Nanobody Variants Against a Serpentinicella Phosphoesterase

The target is a phosphoesterase from Serpentinicella; the sequence shown may be one domain of it. The binder is a nanobody, a single antibody domain that makes contact through three loops, CDR1, CDR2 and CDR3. Every structure and every verdict on binding here is computed, not measured at the bench. Residues are numbered sequentially along each chain as shown.

Target sequence: MRIGILGDSHEQVKDIDRCIKKLNNVNIIIHTGDMLKDALYITRKHNIPVIGVRGNCDPYNAGEEEILYTANNYNILICHGHNYGVKSSLKMILHRGKNANAHIIVFGHTHIPYYEQVDSIHLLNPGSLAFPRGFSKKSVAIIEINERISIKHIEV

Starting nanobody: EVQLVESGGGLVQPGGSLRLSCAASGFTFSSYTMSWVRQAPGKGLEWVSYIIADGFYTNYADSVKGRFTISRDNSKNTLYLQMNSLRAEDTASYYCARYSVVDRSFDVWGQGTLVTVSS

In silico complex, binder last:
């Protein structure tokens, strides 16, 4: 199973359309928020299932702030991360994932790509599709779930 | 068991180049952010650069931007630092270190390799 991961796309439809060409053969896309309406755009324009969460720039009544999604018996905690202080520390989001029995935590908000395995949990930020920070590049990520979890970033 | 071993240090003239290597063993190298840290004689530790687990993102201290390049080869469990346009103030012991994102700290260190930039 191939899962496309993107977020912090901020209504930049040209960047979205470009990244879809690079997310070949994904079964589903996870959108980490900012902006959740971009998940709807992907579904309508490209006919790909998208799971999206609300970010800090989204209307407070739009969608869910957090989703626990199970793929091939792996639990994926999906959130934007702003409520867990991810710009300052990853301790809170890691604690939340442990309590949720997550195997993978997917978040955004920082606009900086990140991937690390901590205490058997894969902790992933796809970076920003539209407005990267910290001299990073526009990016998305792919999660492959087969016998094990494989994660990589892709430049857009 | 867990080891980081640096190599490639030495004496070089100002404006010269060196490439440092760090061989990792005893852990899953490809799952960790790695960093270079340096210590000038009689001074404190100075962070130099880091690279995330899959190598996609790198960051540098302002003092070395544009002159140093961090890289990794996960198939060889090796971290690198290419140092160009070296200056006298780059004289230091250079340490390879494993970064703990959760703790915002370095939990495994090499013994260091000395770089001396002198005319």
């Amino acid at each position: 199973m191939r899962i496309g991961i993107l977020g912090d796309s901020h209504e930049q439809v040209k960047d979205i359309d470009r990244c879809i060409k690079k997310l070949n053969n994904v079964n589903i896309i996870i959108h980490t928020g900012d902006m959740l309406k971009d998940a709807l755009y992907i579904t309508r324009k490209h006919n790909i299932p998208v799971i999206g969460v609300r970010g800090n720039c989204d209307p407070y009544n739009a969608g869910e702030e957090e989703i626990l999604y199970t793929a091939n018996n792996y639990n994926i905690l999906i959130c934007h991360g702003h409520n867990y202080g991810v710009k300052s520390s990853l301790k809170m989001i890691l604690h939340r994932g442990k309590n949720a029995n997550a195997h993978i935590i997917v978040f955004g908000h920082t606009h900086i790509p990140y991937y690390e395995q901590v205490d058997s949990i894969h902790l992933l930020n796809p970076g920003s599709l539209a407005f990267p920070r910290g001299f990073s590049k526009k990016s998305v990520a792919i999660i492959e779930i087969n016998e094990r979890i494989s994660i990589k970033h892709i430049e857009v | 068991e867990v080891q980081l071993v640096e190599s490639g240090g030495g004496l070089v003239q100002p404006g010269g180049s060196l490439r440092l290597s760090c061989a990792a063993s005893g852990f899953t190298f490809s799952s960790y952010t790695m960093s270079w840290v340096r210590q000038a004689p009689g001074k404190g530790l100075e962070w130099v650069s880091y690279i995330i687990a899959d190598g996609f993102y790198t960051n540098y201290a302002d003092s070395v931007k544009g002159r140093f390049t961090i890289s990794r080869d996960n198939s060889k469990n090796t971290l690198y630092l290419q140092m160009n346009s070296l200056r006298a103030e780059d004289t230091a012991s250079y340490y390879c270190a494993r970064y703990s994102v959760v703790d915002r700290s370095f939990d495994v260190w090499g013994q260091g390799t000395l770089v001396t930039v002198s005319s």

In the starting model, the nanobody lies across two stretches of target strand, around Tyr114 to Val118 and His153 to Glu155, and reaches a nearby helix. In CDR1, binder Ser31 pairs backbone to backbone with target Gln117. In CDR2, binder Ile52 and Ala53 rest on target Tyr114 and Tyr115, Asp54 hydrogen-bonds to His153, Phe56 covers a patch from Pro113 to Glu155, and Tyr57 sits among Ile112, Pro113, Gly134 and Ser136. In CDR3, binder Val101 touches target Tyr114, Val102 meets Lys91 and Val118, and Arg104 bonds to the backbone of Ser88.

Each variant below is built on the parent sequence, meaning the best design so far. To learn most, guess each outcome from the mutation and the old contacts before reading on.

Variant 1 is p.Phe56Ile/p.Tyr99Phe. Binder Phe56, in CDR2, lies against target Pro113, Ser139, His153, Ile154 and Glu155, while Tyr99, in CDR3, only grazes Glu116. With both mutations on the binder, predicted affinity is decreased relative to the parent sequence, which stays in place. The model does not settle on a reliable placement, so no new contacts can be read. Losing the aromatic ring at 56 may matter, but the two mutations arrive together and neither can be blamed alone.

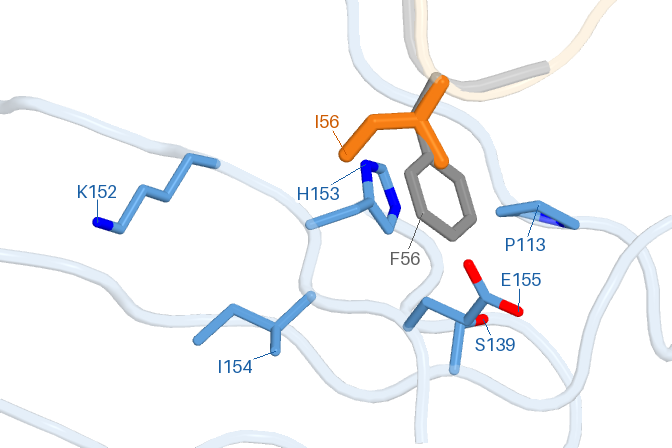
Binder p.Phe56Ile laid onto the earlier design's pose, with the old side chain in gray, the new one in orange and target residues Pro113, Ser139, Lys152, His153, Ile154 and Glu155 in blue. Here and below, any dashes link polar atoms that lie close in one sampled model; the description keeps to bonds found in a majority of the models.

Variant 2 is p.Asp54Lys, in CDR2. Binder Asp54 hydrogen-bonds through its side chain to target His153, both to its backbone and to its side chain. Due to p.Asp54Lys, the interaction is predicted to be undermined, and the parent sequence is kept. The new placement is too uncertain to show what Lys54 touches. A likely reason is charge: the mutation swaps a negative side chain for a positive one beside target Lys152 and His153.

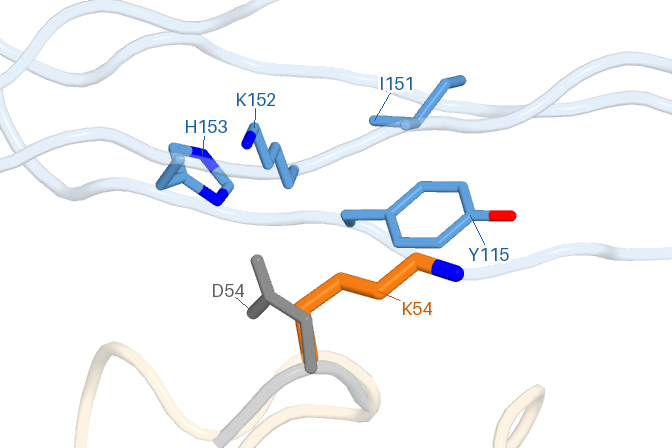
Binder p.Asp54Lys laid onto the earlier design's pose, near target Tyr115, Ile151, Lys152 and His153.

Variant 3 is p.Phe56Val, which returns to the CDR2 position that covers target Pro113, Ser139, His153, Ile154 and Glu155. When p.Phe56Val is introduced into the parent sequence, binding to the target is expected to be weakened, so Phe56 remains. The contacts of Val56 cannot be trusted in this model. Valine is still greasy but much smaller than phenylalanine and has no ring, so it probably covers less of the patch.

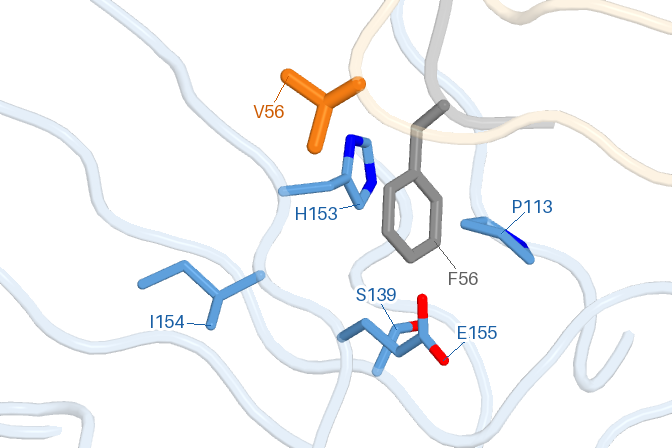
Binder p.Phe56Val, with target Pro113, Ser139, His153, Ile154 and Glu155.

Variant 4 is p.Ile52Phe, also in CDR2. Binder Ile52 rests against the ring of target Tyr114. Summary for p.Ile52Phe: a predicted setback, and the parent sequence is unchanged. The modelled position of the variant is not dependable enough to list contacts. Both side chains are greasy, so polarity is not the issue; the extra bulk of phenylalanine may simply be hard to fit here.

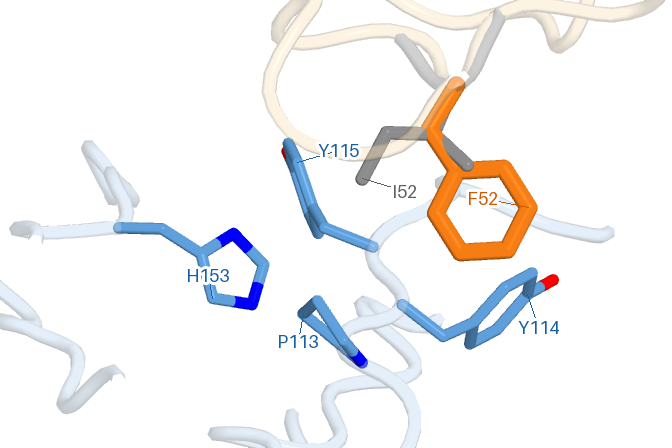
Binder p.Ile52Phe laid onto the earlier design's pose, near target Pro113, Tyr114, Tyr115 and His153.

Variant 5 is p.Asp103Gln, in CDR3. Binder Asp103 comes only marginally close to target Lys91. Assuming the binder acquires p.Asp103Gln, the complex with the target is predicted to be less stable, and Asp103 is retained. Again, the model gives no firm view of the new side chain. Glutamine is polar but uncharged, so the variant may give up a favorable attraction between the negative aspartate and the positive lysine.

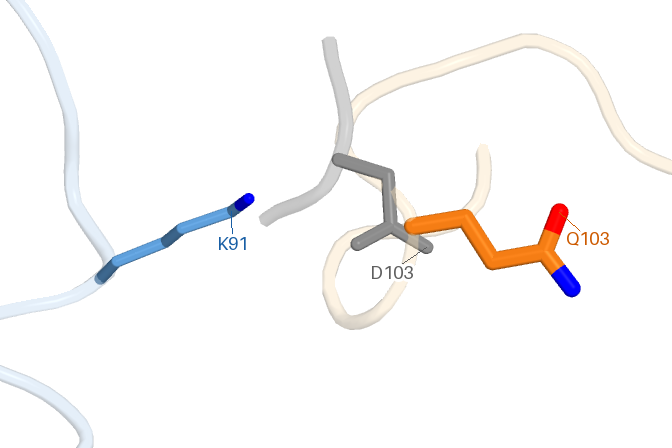
Binder p.Asp103Gln laid onto the earlier design's pose, with target Lys91.

Variant 6 is p.Tyr32Lys, in CDR1. Binder Tyr32 makes no steady contact with the target, although its neighbor Ser31 pairs with Gln117. With p.Tyr32Lys on the binder, predicted affinity is greatly increased relative to the parent sequence, and the variant becomes the new parent. The side chain of Lys32 now hydrogen-bonds to the backbone of target Gln117. The likely gain is a long, polar side chain that puts an idle position to work.

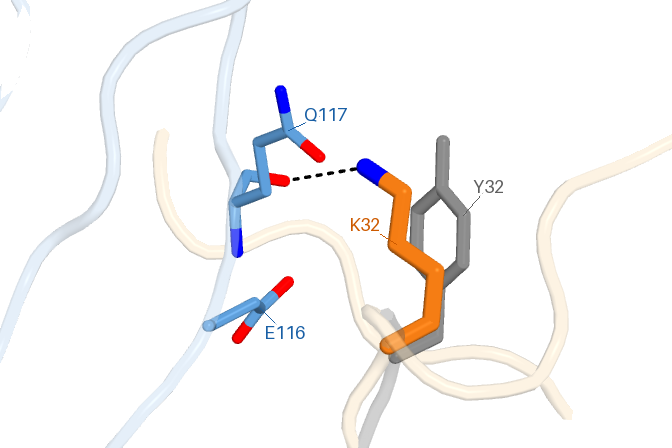
Binder p.Tyr32Lys, with target Glu116 and Gln117.

Variant 7 is p.Asp54Gln. Binder Asp54 still hydrogen-bonds to the backbone and side chain of target His153, and it also rests against that residue. Due to p.Asp54Gln, the interaction is predicted to be severely undermined, and the parent sequence holds. No trustworthy placement emerges for Gln54. Glutamine can form hydrogen bonds but carries no charge; like lysine at this position, it lacks the negative charge that seems to suit the surroundings of His153.

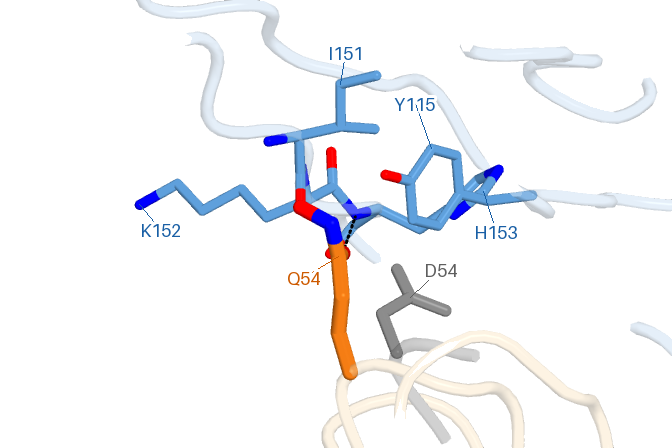
Binder p.Asp54Gln, with target Tyr115, Ile151, Lys152 and His153.

Variant 8 is p.Thr33Ile, in CDR1. Binder Thr33 hydrogen-bonds to target Glu116. When p.Thr33Ile is introduced into the parent sequence, binding to the target is predicted to be much improved, and the variant is carried forward. Ile33 gives up that hydrogen bond but lies against target Tyr114 and Glu116. Elsewhere, binder Ser31 gains a hydrogen bond to Gln117, Ser100 gains one to Glu116, and the backbone of Val101 gains another to Glu116. A plausible reason is that a greasy side chain suits the ring of Tyr114 better than threonine does, though the share owed to the additional bonds cannot be separated.

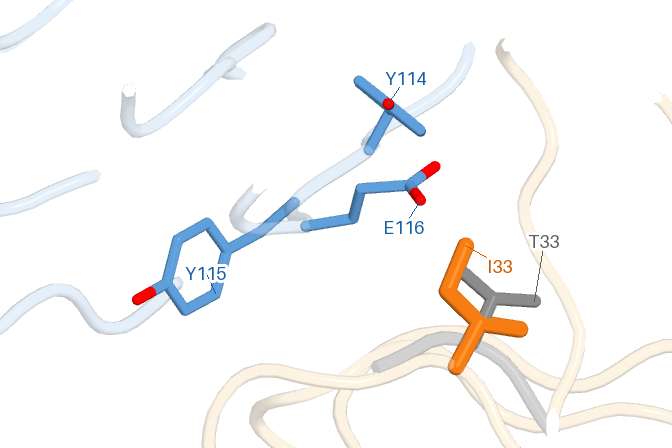
Binder p.Thr33Ile, with target Tyr114, Tyr115 and Glu116.

Variant 9 is p.Ser105Thr, in CDR3. Binder Ser105 has no steady contact with the target. Summary for p.Ser105Thr: a neutral change by prediction, so the parent sequence is not replaced. Thr105 makes no steady contact either. A small polar residue replaces another at a spot away from the target, which fits the flat result.

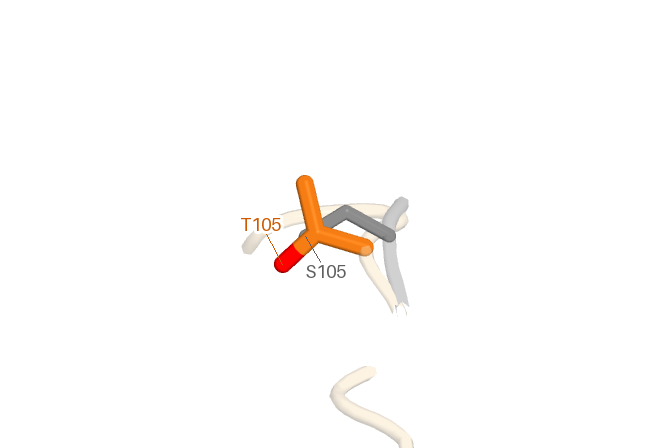
Binder p.Ser105Thr, with no target residue close enough to be drawn.

Variant 10 is p.Arg104Ser, in CDR3. The side chain of binder Arg104 hydrogen-bonds to the backbone of target Ser88, on the helix. Assuming the binder acquires p.Arg104Ser, the complex with the target is predicted to be far less stable, and Arg104 stays. Ser104 bonds to target Lys91 instead, and the link to Ser88 is gone. Serine is much shorter than arginine, so it probably cannot span the same distance, and the replacement bond does not appear to make up for the loss.

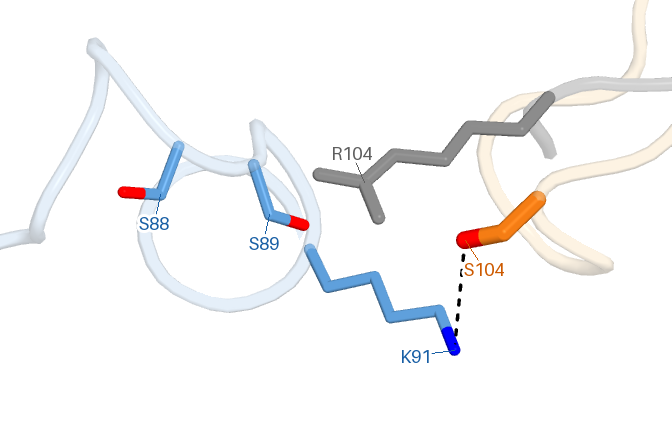
Binder p.Arg104Ser, with target Ser88, Ser89 and Lys91.

Variant 11 is p.Lys32Tyr/p.Tyr99Phe. The first mutation restores the original CDR1 residue where Lys32 bonds to the backbone of target Gln117; the second alters CDR3 Tyr99, which has only a fringe contact with Glu116. With both on the binder, predicted affinity is greatly decreased relative to the parent sequence, which is retained. Tyr32 has just a slight contact with Gln117, Phe99 stays at the margin of Glu116, and binder Ile33 no longer rests on Tyr114. The lost lysine bond is a likely contributor, since variant 6 tested that position alone; the part played by Phe99 remains open.

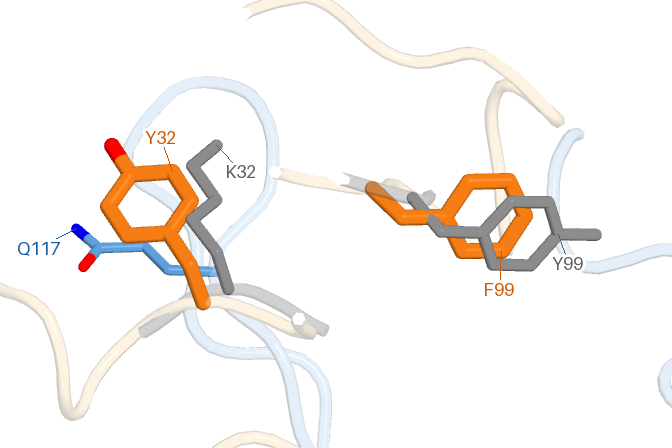
Binder p.Lys32Tyr/p.Tyr99Phe, with target Gln117.

Variant 12 is p.Ser31Tyr/p.Val101Phe. In CDR1, binder Ser31 pairs with target Gln117 through its backbone and also bonds to it and touches it with its side chain. In CDR3, Val101 rests on Tyr114, and its backbone bonds to Glu116. Due to the two mutations, the interaction is predicted to be reinforced, and the pair enters the parent sequence. Tyr31 keeps the backbone pairing, touches Gln117 and His122, and bonds through its side chain to the backbone of Ile149. Phe101 keeps the same contacts as Val101. The larger, aromatic Tyr31 probably reaches more of the target, but this variant alone cannot divide the credit.

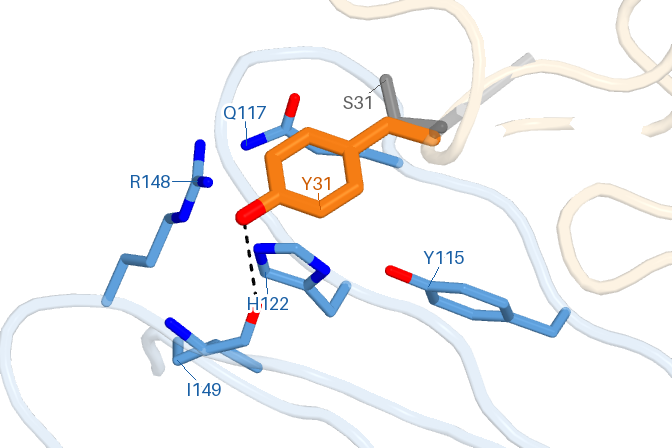
Binder p.Ser31Tyr, with target Tyr115, Gln117, His122, Arg148 and Ile149.

Variant 13 is p.Tyr31Ser, with binder Phe101 left in place. Tyr31 is the CDR1 residue that touches target Gln117 and His122 and bonds to the backbone of Ile149. When p.Tyr31Ser is introduced into the parent sequence, binding to the target is predicted to be weakened, so Tyr31 stays. Ser31 keeps the backbone pairing and regains its own hydrogen bond to Gln117, but the contacts with His122 and Ile149 disappear. This isolates a benefit for tyrosine when Phe101 is present, probably from its greater size; Phe101 itself is still untested alone.

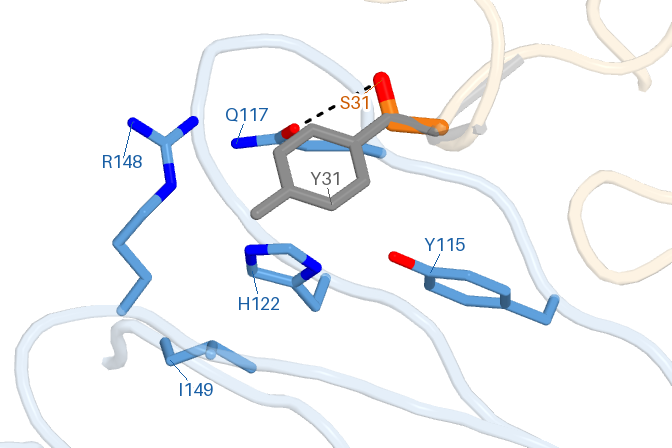
Binder p.Tyr31Ser, with target Tyr115, Gln117, His122, Arg148 and Ile149.

Variant 14 is p.Ile33Thr/p.Tyr57Gly. Binder Ile33, in CDR1, lies on target Tyr114 and Glu116. Tyr57, in CDR2, touches Ile112, Pro113 and Ser136 and bonds to the backbone of Gly134. Summary for the pair: a large predicted setback, and the parent sequence stands. Thr33 has only a faint contact with Tyr115, and Gly57 has no steady contact at all. Binder Tyr31 gains contact with Tyr115, but Ile52 loses Tyr114, Ala53 loses its backbone pairing with Tyr115, and Val102 loses Lys91. Glycine has no side chain to replace what tyrosine offers, yet the two mutations cannot be weighed separately here.

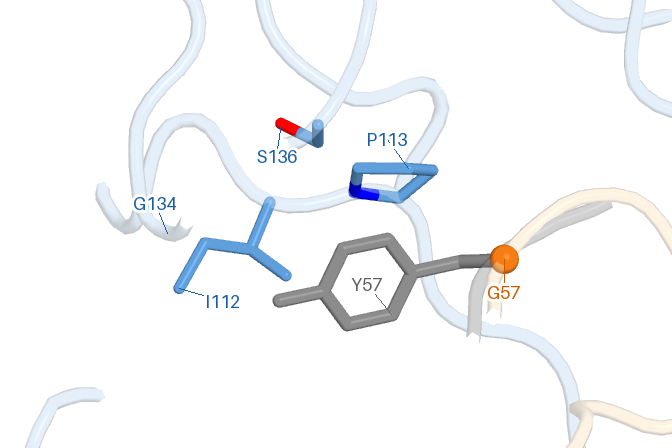
Binder p.Tyr57Gly, with target Ile112, Pro113, Gly134 and Ser136.

Variant 15 is p.Phe56Ile, now without any change at 99. Binder Phe56 covers target Pro113, Ser139, His153, Ile154 and Glu155. Assuming the binder acquires p.Phe56Ile, the complex with the target is predicted to be less stable, and Phe56 is kept. Ile56 holds on to Pro113, His153, Ile154 and Glu155 but loses Ser139. As with valine, the likely cost is a smaller side chain with no aromatic ring.

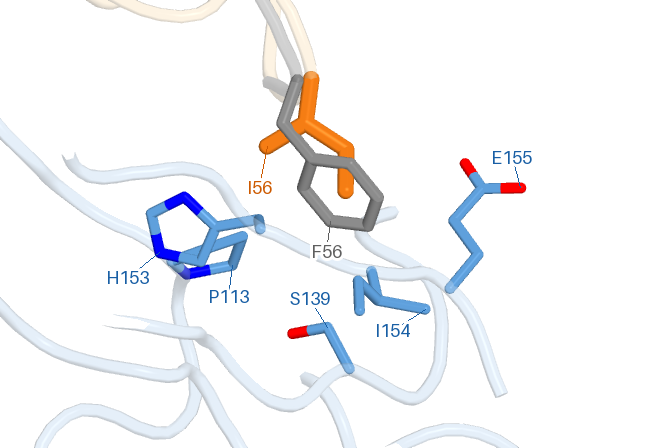
Binder p.Phe56Ile, with target Pro113, Ser139, His153, Ile154 and Glu155.

The best design is therefore the parent sequence left after variant 15. It differs from the start by p.Ser31Tyr/p.Tyr32Lys/p.Thr33Ile/p.Val101Phe, and its predicted binding is far better than that of the starting nanobody.

Final nanobody: EVQLVESGGGLVQPGGSLRLSCAASGFTFSYKIMSWVRQAPGKGLEWVSYIIADGFYTNYADSVKGRFTISRDNSKNTLYLQMNSLRAEDTASYYCARYSFVDRSFDVWGQGTLVTVSS

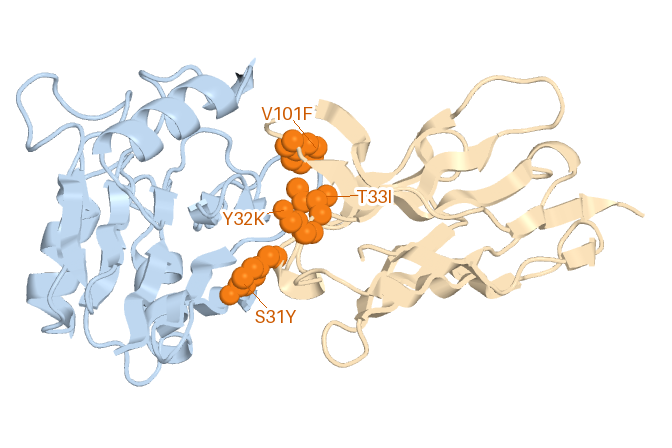
The whole final complex, with the target in pale blue, the binder in pale orange and the side chains that differ from the start shown as orange spheres.

What does this target want from a binder? The predictions favor a CDR1 that works along the target strand from Tyr114 to Gln117. They prefer a large aromatic tyrosine at binder position 31, at least alongside Phe101; a lysine at 32 that bonds to the backbone of Gln117; and a greasy isoleucine at 33, facing Tyr114, rather than threonine.

In CDR2, they favor isoleucine over the bulkier phenylalanine at 52, and a negatively charged aspartate at 54 beside target His153, where both lysine and glutamine fare worse. Position 56 calls for phenylalanine across Pro113 and the 153 to 155 strand, since isoleucine and valine both fall short. Tyrosine at 57 looks useful from its contacts, but its removal was tested only together with a change at 33.

In CDR3, the predictions favor arginine at 104, long enough to reach the backbone of Ser88, and aspartate rather than glutamine at 103, near Lys91. Position 105 tolerates serine or threonine. The value of Phe101 over valine, and of Tyr99 over phenylalanine, remains unresolved. Above all, the predictions advise against removing the negative charge at 54, shortening the side chain at 104, or trimming the aromatic ring at 56.